Side-chain recognition in a minibinder for a bacterial azoreductase

The target is a bacterial FMN-dependent NADH-azoreductase, a flavin enzyme that reductively cleaves azo compounds. The binding site consists largely of loops, flanked by stretches of helix and strand.

Target sequence: MNLLSIDVSPRGERSRSRRVAAHLVHNLAALHGATVVRRDLAQDPPPHLDATFLDAYSTVPQERTAQQNTALQYSDTLVDEFLAADTIVISTPMWNFNVPSTLKSWIDHIVRLGRTVNTTAGGFEGLVAAKKMYVVIASGDTYSHGPLALYDAVTPSLRAAFSFISLHDLEFIRVEGTNQPRTRDSAVTDAITGIDQRLRRQGAESPAPAPA

The binder is a helical protein of 93 residues that faces the site with its first and fifth helices.

Starting binder sequence: DAARERWYRRAAVRNFIYWLLALFKQGKLPEALADFAEKGDNEEKAKMAEELFEKAKGGDIDAVLDEMSDEELALFKEIYREFNKSFREWRSR

This is the structural model for those sequences.
Amino acid sequence: MNLLSIDVSPRGERSRSRRVAAHLVHNLAALHGATVVRRDLAQDPPPHLDATFLDAYSTVPQERTAQQNTALQYSDTLVDEFLAADTIVISTPMWNFNVPSTLKSWIDHIVRLGRTVNTTAGGFEGLVAAKKMYVVIASGDTYSHGPLALYDAVTPSLRAAFSFISLHDLEFIRVEGTNQPRTRDSAVTDAITGIDQRLRRQGAESPAPAPA
Amino acid sequence: DAARERWYRRAAVRNFIYWLLALFKQGKLPEALADFAEKGDNEEKAKMAEELFEKAKGGDIDAVLDEMSDEELALFKEIYREFNKSFREWRSR
Repeated sequence: MNLLSIDVSPRGERSRSRRVAAHLVHNLAALHGATVVRRDLAQDPPPHLDATFLDAYSTVPQERTAQQNTALQYSDTLVDEFLAADTIVISTPMWNFNVPSTLKSWIDHIVRLGRTVNTTAGGFEGLVAAKKMYVVIASGDTYSHGPLALYDAVTPSLRAAFSFISLHDLEFIRVEGTNQPRTRDSAVTDAITGIDQRLRRQGAESPAPAPA
Repeated sequence: DAARERWYRRAAVRNFIYWLLALFKQGKLPEALADFAEKGDNEEKAKMAEELFEKAKGGDIDAVLDEMSDEELALFKEIYREFNKSFREWRSR
């Protein structure tokens, strides 16, 4: 298993999303034998796209200037890491109903013409091989169901971006109610229990996962 | 234009080669090709994918791609699409 582990929260060891994702990564590595590549978006935030990047992005490689090639180097590093992985684990908080800006910038760097997506006469064609993505989402309230469900912009945003590049196998692991008195003390433990149950079912039903 | 079409086809086939090499490194390539060959009319396509892998395992992927005609790139792009669809079904079992 070639596992890419992406952490987003700036809270380090206190982050609930990081704690739950660390448990998932550890158990996936124990079950399947994994090479783990780590990307910390809080420590190494991707730069925002600019005009030079956008010009380089859409230019045929043979016609790019040296400056345009330099503008793409950071993005090419992220794309290479992503394409090499068969399994991706993202840990993120929900901020203002959506992904943090650093995760959005990472997505902007990996959605690439002539790397992860192509244009066609009829629209677009995703270029990504079959991958499994886990997304651990920590939120202060409950957004998976009930009166706040319509406010969740994280899951539809991630499904749209990854479906565009032909990655459809997304599994959301929610760490909810982290600010609510009834649930804040059990939110991490409940998510971990759910992970353990999911992995027991997968281990009982299937051989070792295929690569990306 | 033609340069842009070649760029896009080359990108798809490059991703296919990397995936075949990754399957080989994990010892899964023979099983994945056998599963693909058994589905529909893919026996010839599975043989072609294996031949592409054999050319590319020497390590100079860009040289392999640069030697391919536009027709070959288009063909292997289609094989990649079908292999990816077949592999999703196999992985989900």

All structures and outcomes here are computed, with no laboratory measurement behind them. Each mutant is made from, and compared with, the baseline, meaning the best design so far.

1. Tyr80 to Phe is likely a large improvement. In the binder's fifth helix, Tyr80 lies against target Leu127 and Ala129 and hydrogen-bonds to their backbone. Phenylalanine keeps the packing without those bonds, which suggests that the hydroxyl costs more to bury than it repays. This mutant becomes the baseline.

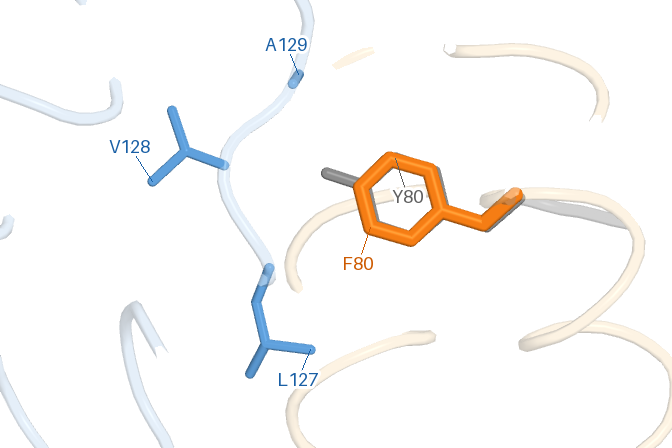
Tyr80 to Phe, with the old side chain gray, the new one orange, and target Leu127, Val128 and Ala129 blue. Here and below, any dashes link polar atoms that lie close in one sampled model; the text follows the consensus of the predictions, so the two can differ.

2. In the Arg81 to Glu mutant, predicted recognition of the target is poorer. Arg81, also in the fifth helix, only grazes target Glu125. Glutamate sets one negative charge beside another, and repulsion probably outweighs a new contact between binder Asn15 and target Leu83. The baseline stands.

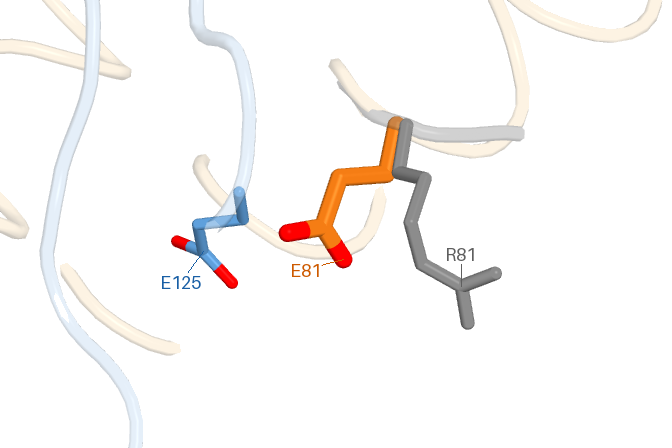
Arg81 to Glu, beside target Glu125.

3. Swap Phe80 to Leu and the design is expected to bind far more weakly. The ring rests on target Leu127 and Ala129, whereas the leucine mutant cannot be placed reliably on the target. A smaller, branched side chain may be a poor substitute for a flat aromatic face, and Phe80 stays.

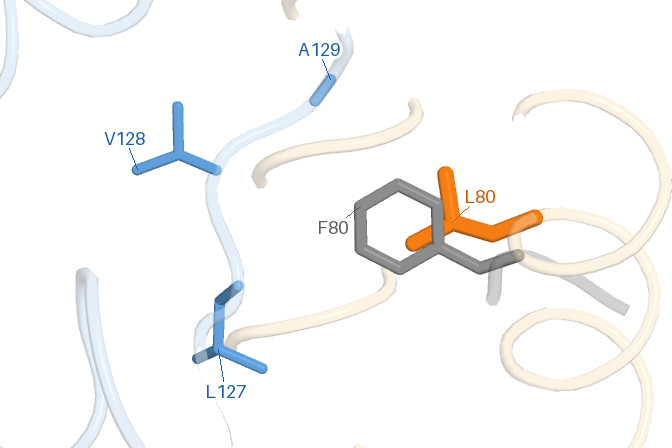
Phe80 to Leu, with target Leu127, Val128 and Ala129.

4. For Trp7 to His, the predicted outcome is a large loss of affinity. From the first helix, Trp7 spans two target segments, Thr59 through Pro61 and Leu113 with Gly114. Histidine yields no dependable model of the complex, plausibly because its smaller, more polar ring cannot bridge them. Tryptophan is retained.

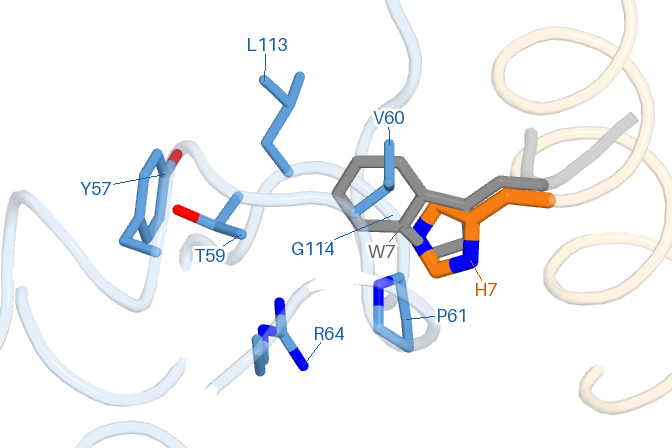
Trp7 to His, among target residues including Thr59, Val60, Pro61, Leu113 and Gly114.

5. With Arg81 to Ser, the binder may well bind the target just as before. Serine, like arginine, merely brushes target Glu125. The positive charge thus seems dispensable, and the earlier glutamate penalty more likely reflects the added negative charge. The baseline is unchanged.

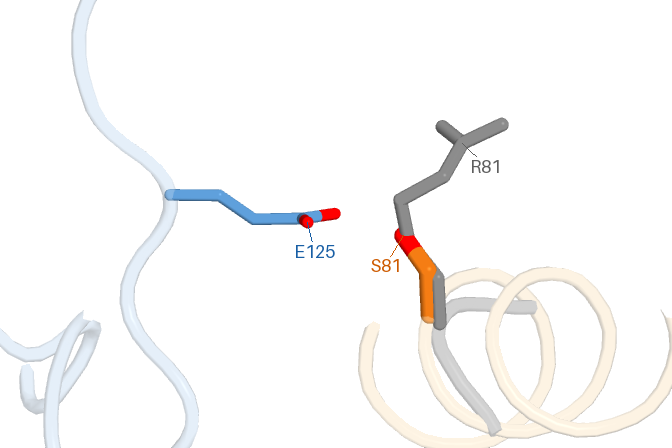
Arg81 to Ser, beside target Glu125.

6. Glu31 to Gly is likely a wash. Glu31, in the binder's second helix, leans on Ala210 near the target's C terminus. Glycine makes no lasting contact, while binder Gln26 gains packing against target Asp86. The lost contact appears to matter little, and the substitution is not carried forward.

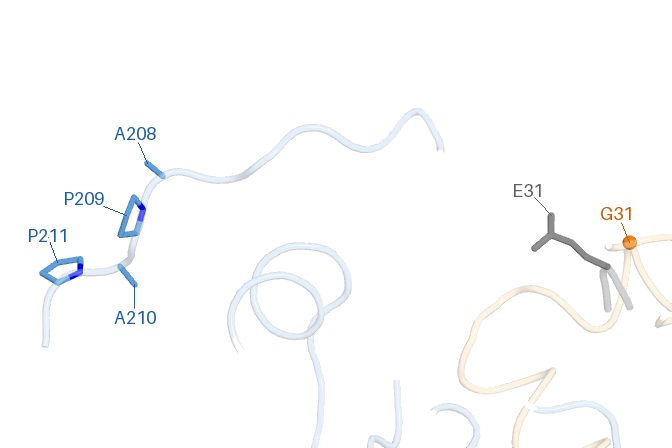
Glu31 to Gly, near target Ala208, Pro209, Ala210 and Pro211.

7. In the Asn84 to Tyr mutant, modelled recognition is far poorer. Asn84, in the fifth helix, hydrogen-bonds to the backbone of target Val128 and Ala130 and sits against Ala129. With tyrosine, no trustworthy binding arrangement emerges. The bulky ring presumably neither fits the space nor replaces the amide's bonds, so Asn84 remains.

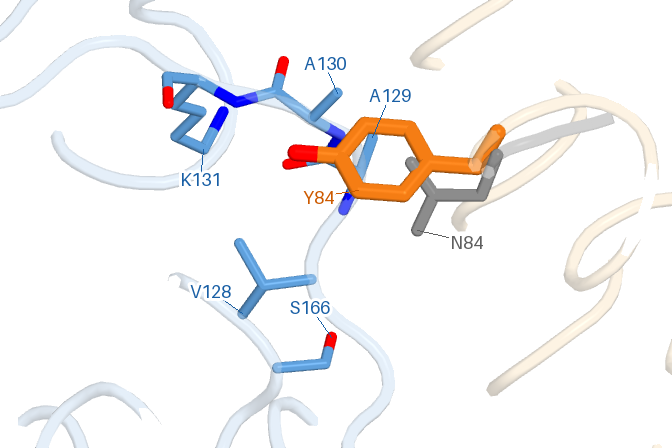
Asn84 to Tyr, laid onto the earlier design's pose, with target Val128 through Lys131 and Ser166.

8. Swap Ala22 to Lys and the design ends up a stronger binder in the prediction. Alanine, in the first helix, has no steady partner. Lysine reaches the backbone of target Leu83, Ala84 and Ala85 with hydrogen bonds and forms a salt bridge with Asp86, apparently outweighing the nearby positive charge of target Lys131. Elsewhere, binder Tyr18 meets target Ala84, binder Arg91 meets target Lys131, and binder Glu78 comes near the like-charged target Glu125. This mutant becomes the baseline.

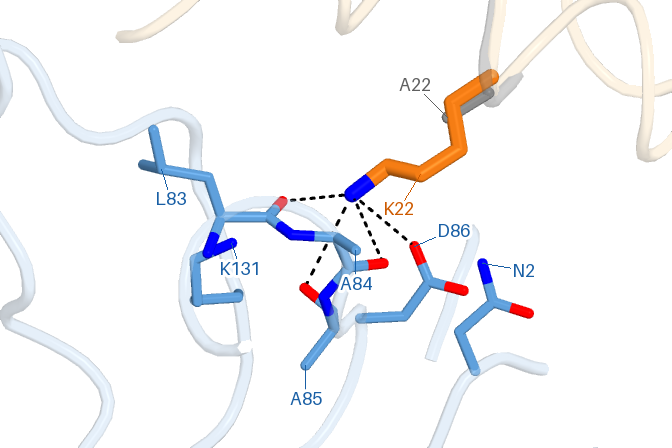
Ala22 to Lys, with target Asn2, Leu83 through Asp86, and Lys131.

9. For Arg81 to Leu, the predicted outcome is a gain of affinity. Leucine settles against target Glu125, which arginine and serine hardly reach, although binder Phe80 loses its contact with target Ala129. Even a charged residue offers nonpolar surface in its methylene groups, and leucine may exploit this. Leu81 joins Phe80 and Lys22 in the baseline.

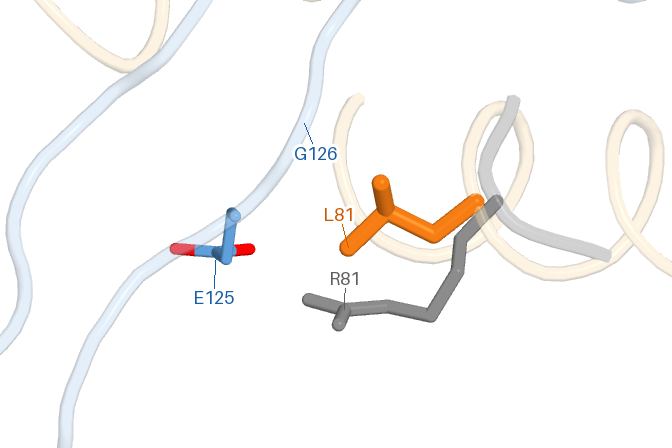
Arg81 to Leu, beside target Glu125 and Gly126.

10. With Phe87 to Asp, the binder is expected to bind less avidly. Both side chains contact target Ala130 from the fifth helix, but a carboxylate is probably a poorer partner for its methyl group. Binder Tyr18 and Lys22 also lose their contacts with target Ala84, and binder Arg91 shifts its packing from target Lys131 to Ala130. Phe87 is kept.

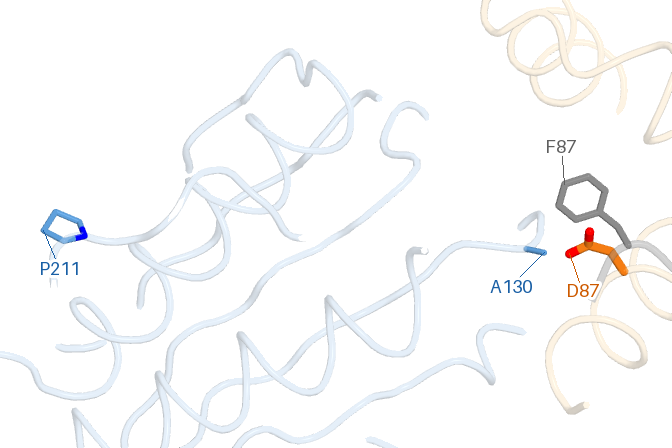
Phe87 to Asp, with target Ala130 and Pro211.

11. Asn15 to Phe is likely a severe setback. Asn15, in the first helix, hydrogen-bonds to the backbone of target Arg115 and Leu127. A phenyl ring cannot make these bonds and may crowd the loops, though the mutant's placement is too uncertain to show this. The baseline holds.

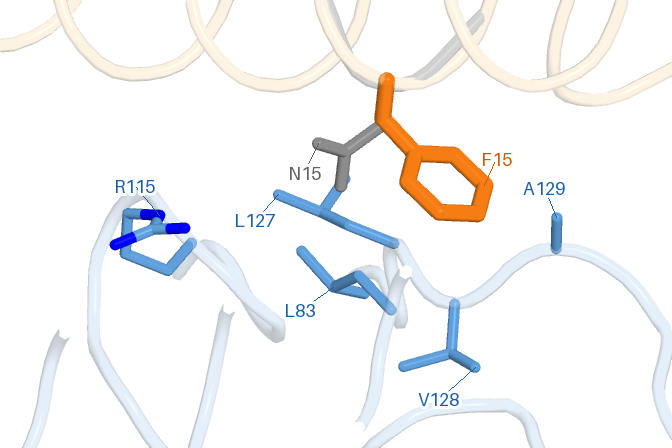
Asn15 to Phe, laid onto the earlier design's pose, with target Leu83, Arg115 and Leu127 through Ala129.

12. In the Asn15 to Tyr mutant, computed recognition is far poorer. Again the backbone-bonded amide gives way to a ring, and no reliable complex results. Adding a hydroxyl brings no rescue, perhaps because it lies too far out to stand in for the amide. Asn15 stays.

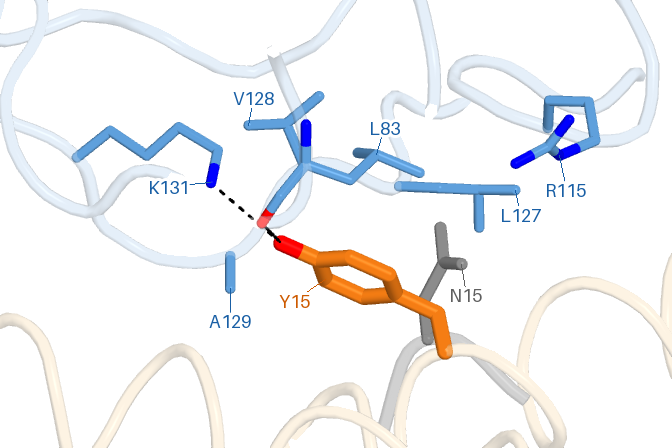
Asn15 to Tyr, among target residues including Leu83, Arg115, Leu127 and Lys131.

13. Swap Arg4 to Ser and predicted binding ends up much weaker. Early in the first helix, Arg4 hydrogen-bonds to the backbone of target Ser58 and lies along Val60. Serine only skims Val60 and seems too short for either role. A hydrogen bond gained between binder Lys22 and the backbone of target Ala85 does not compensate, and Arg4 is retained.

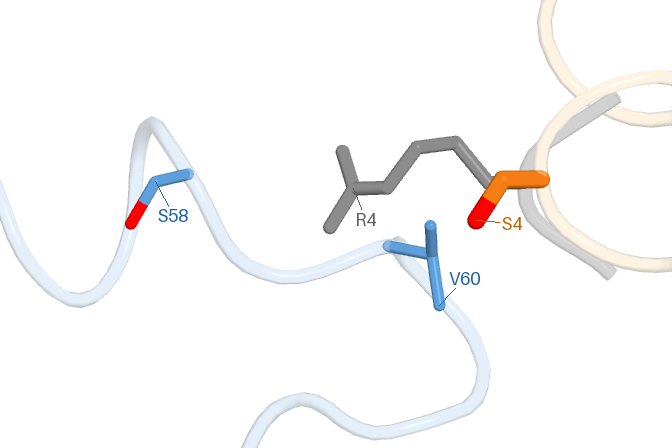
Arg4 to Ser, beside target Ser58 and Val60.

14. For Trp90 to Leu, the prediction is essentially no change in affinity. Late in the fifth helix, Trp90 rests on target Ala210. Leucine has no persistent contact, and binder Arg91 stops packing against target Lys131. As with binder Glu31, touching the target's tail appears to add little. The baseline keeps Trp90.

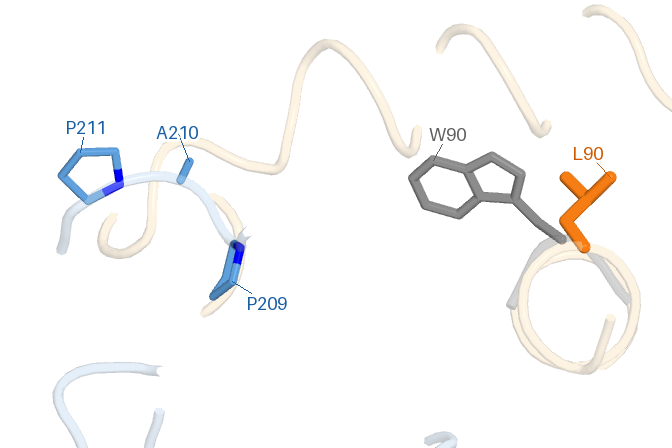
Trp90 to Leu, near target Pro209, Ala210 and Pro211.

15. With Asn15 to Glu, the binder is predicted to bind far less avidly. The hydrogen bonds give way to glancing contacts with target Leu83, Arg115 and Leu127, and binder Tyr18 leaves target Ala84. Glutamate is longer than asparagine, and its carboxylate cannot donate hydrogen bonds. Together with the aromatic mutants, this points to a need for a compact, neutral amide. The substitution is dropped.

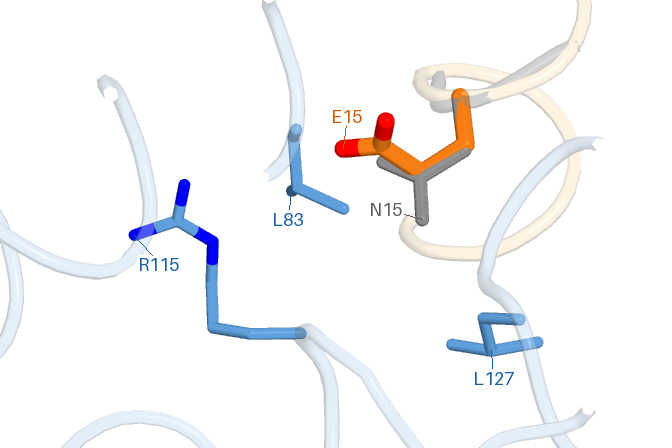
Asn15 to Glu, with target Leu83, Arg115 and Leu127.

16. Arg91 to Pro is likely neutral. At the end of the fifth helix, Arg91 contacts target Lys131 and forms a salt bridge with Asp169. Proline does neither, but binder Arg93 takes over the salt bridge, which may explain the tolerance, as may the little helix left to disrupt. Binder Lys22 trades the backbone of target Ala84 for that of Ala85, while binder Tyr18 and Arg88 lose contacts with target Ala84 and Ser166, respectively. The baseline is unchanged.

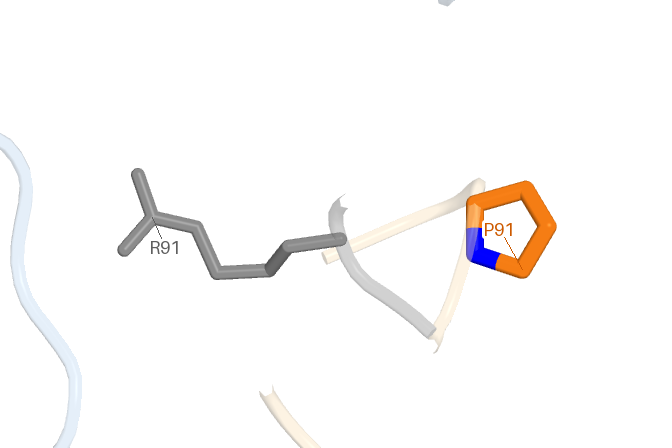
Arg91 to Pro, with the old binder laid onto the new pose and no target residue close enough to draw.

The best design overall combines Tyr80 to Phe, Ala22 to Lys and Arg81 to Leu. It ranks far above the starting binder, and its interface is predicted with confidence.

Final binder sequence: DAARERWYRRAAVRNFIYWLLKLFKQGKLPEALADFAEKGDNEEKAKMAEELFEKAKGGDIDAVLDEMSDEELALFKEIFLEFNKSFREWRSR

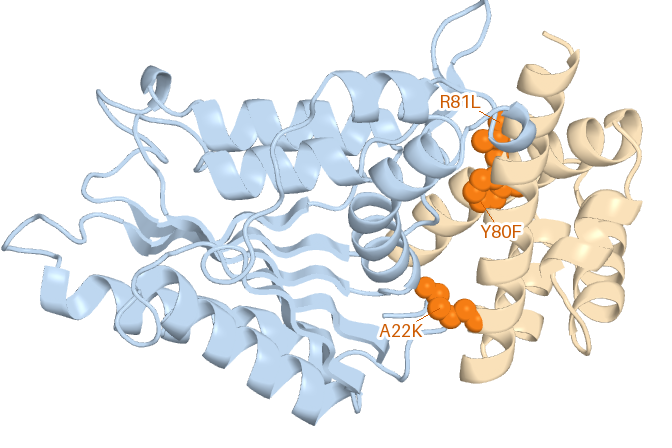
The final complex, with the target pale blue, the binder pale orange and the side chains that differ from the start as orange spheres.

The predictions favor a binder that hydrogen-bonds to the target's exposed backbone and packs closely around those bonds. On the binder's first helix, this means a long donor at Arg4, a broad ring at Trp7, a compact amide at Asn15, and a positive side chain at Lys22 that reaches target Asp86. On the fifth, it means a ring without a hydroxyl at Phe80, a nonpolar side chain at Leu81, another small amide at Asn84, and a hydrophobic group at Phe87.

They disfavor rings in place of either asparagine, smaller side chains such as serine at binder position 4, histidine at 7 or leucine at 80, and negative charge at 15, 81 or 87. Binder positions 31, 90 and 91 each tolerate the substitution tried and appear to leave the most freedom.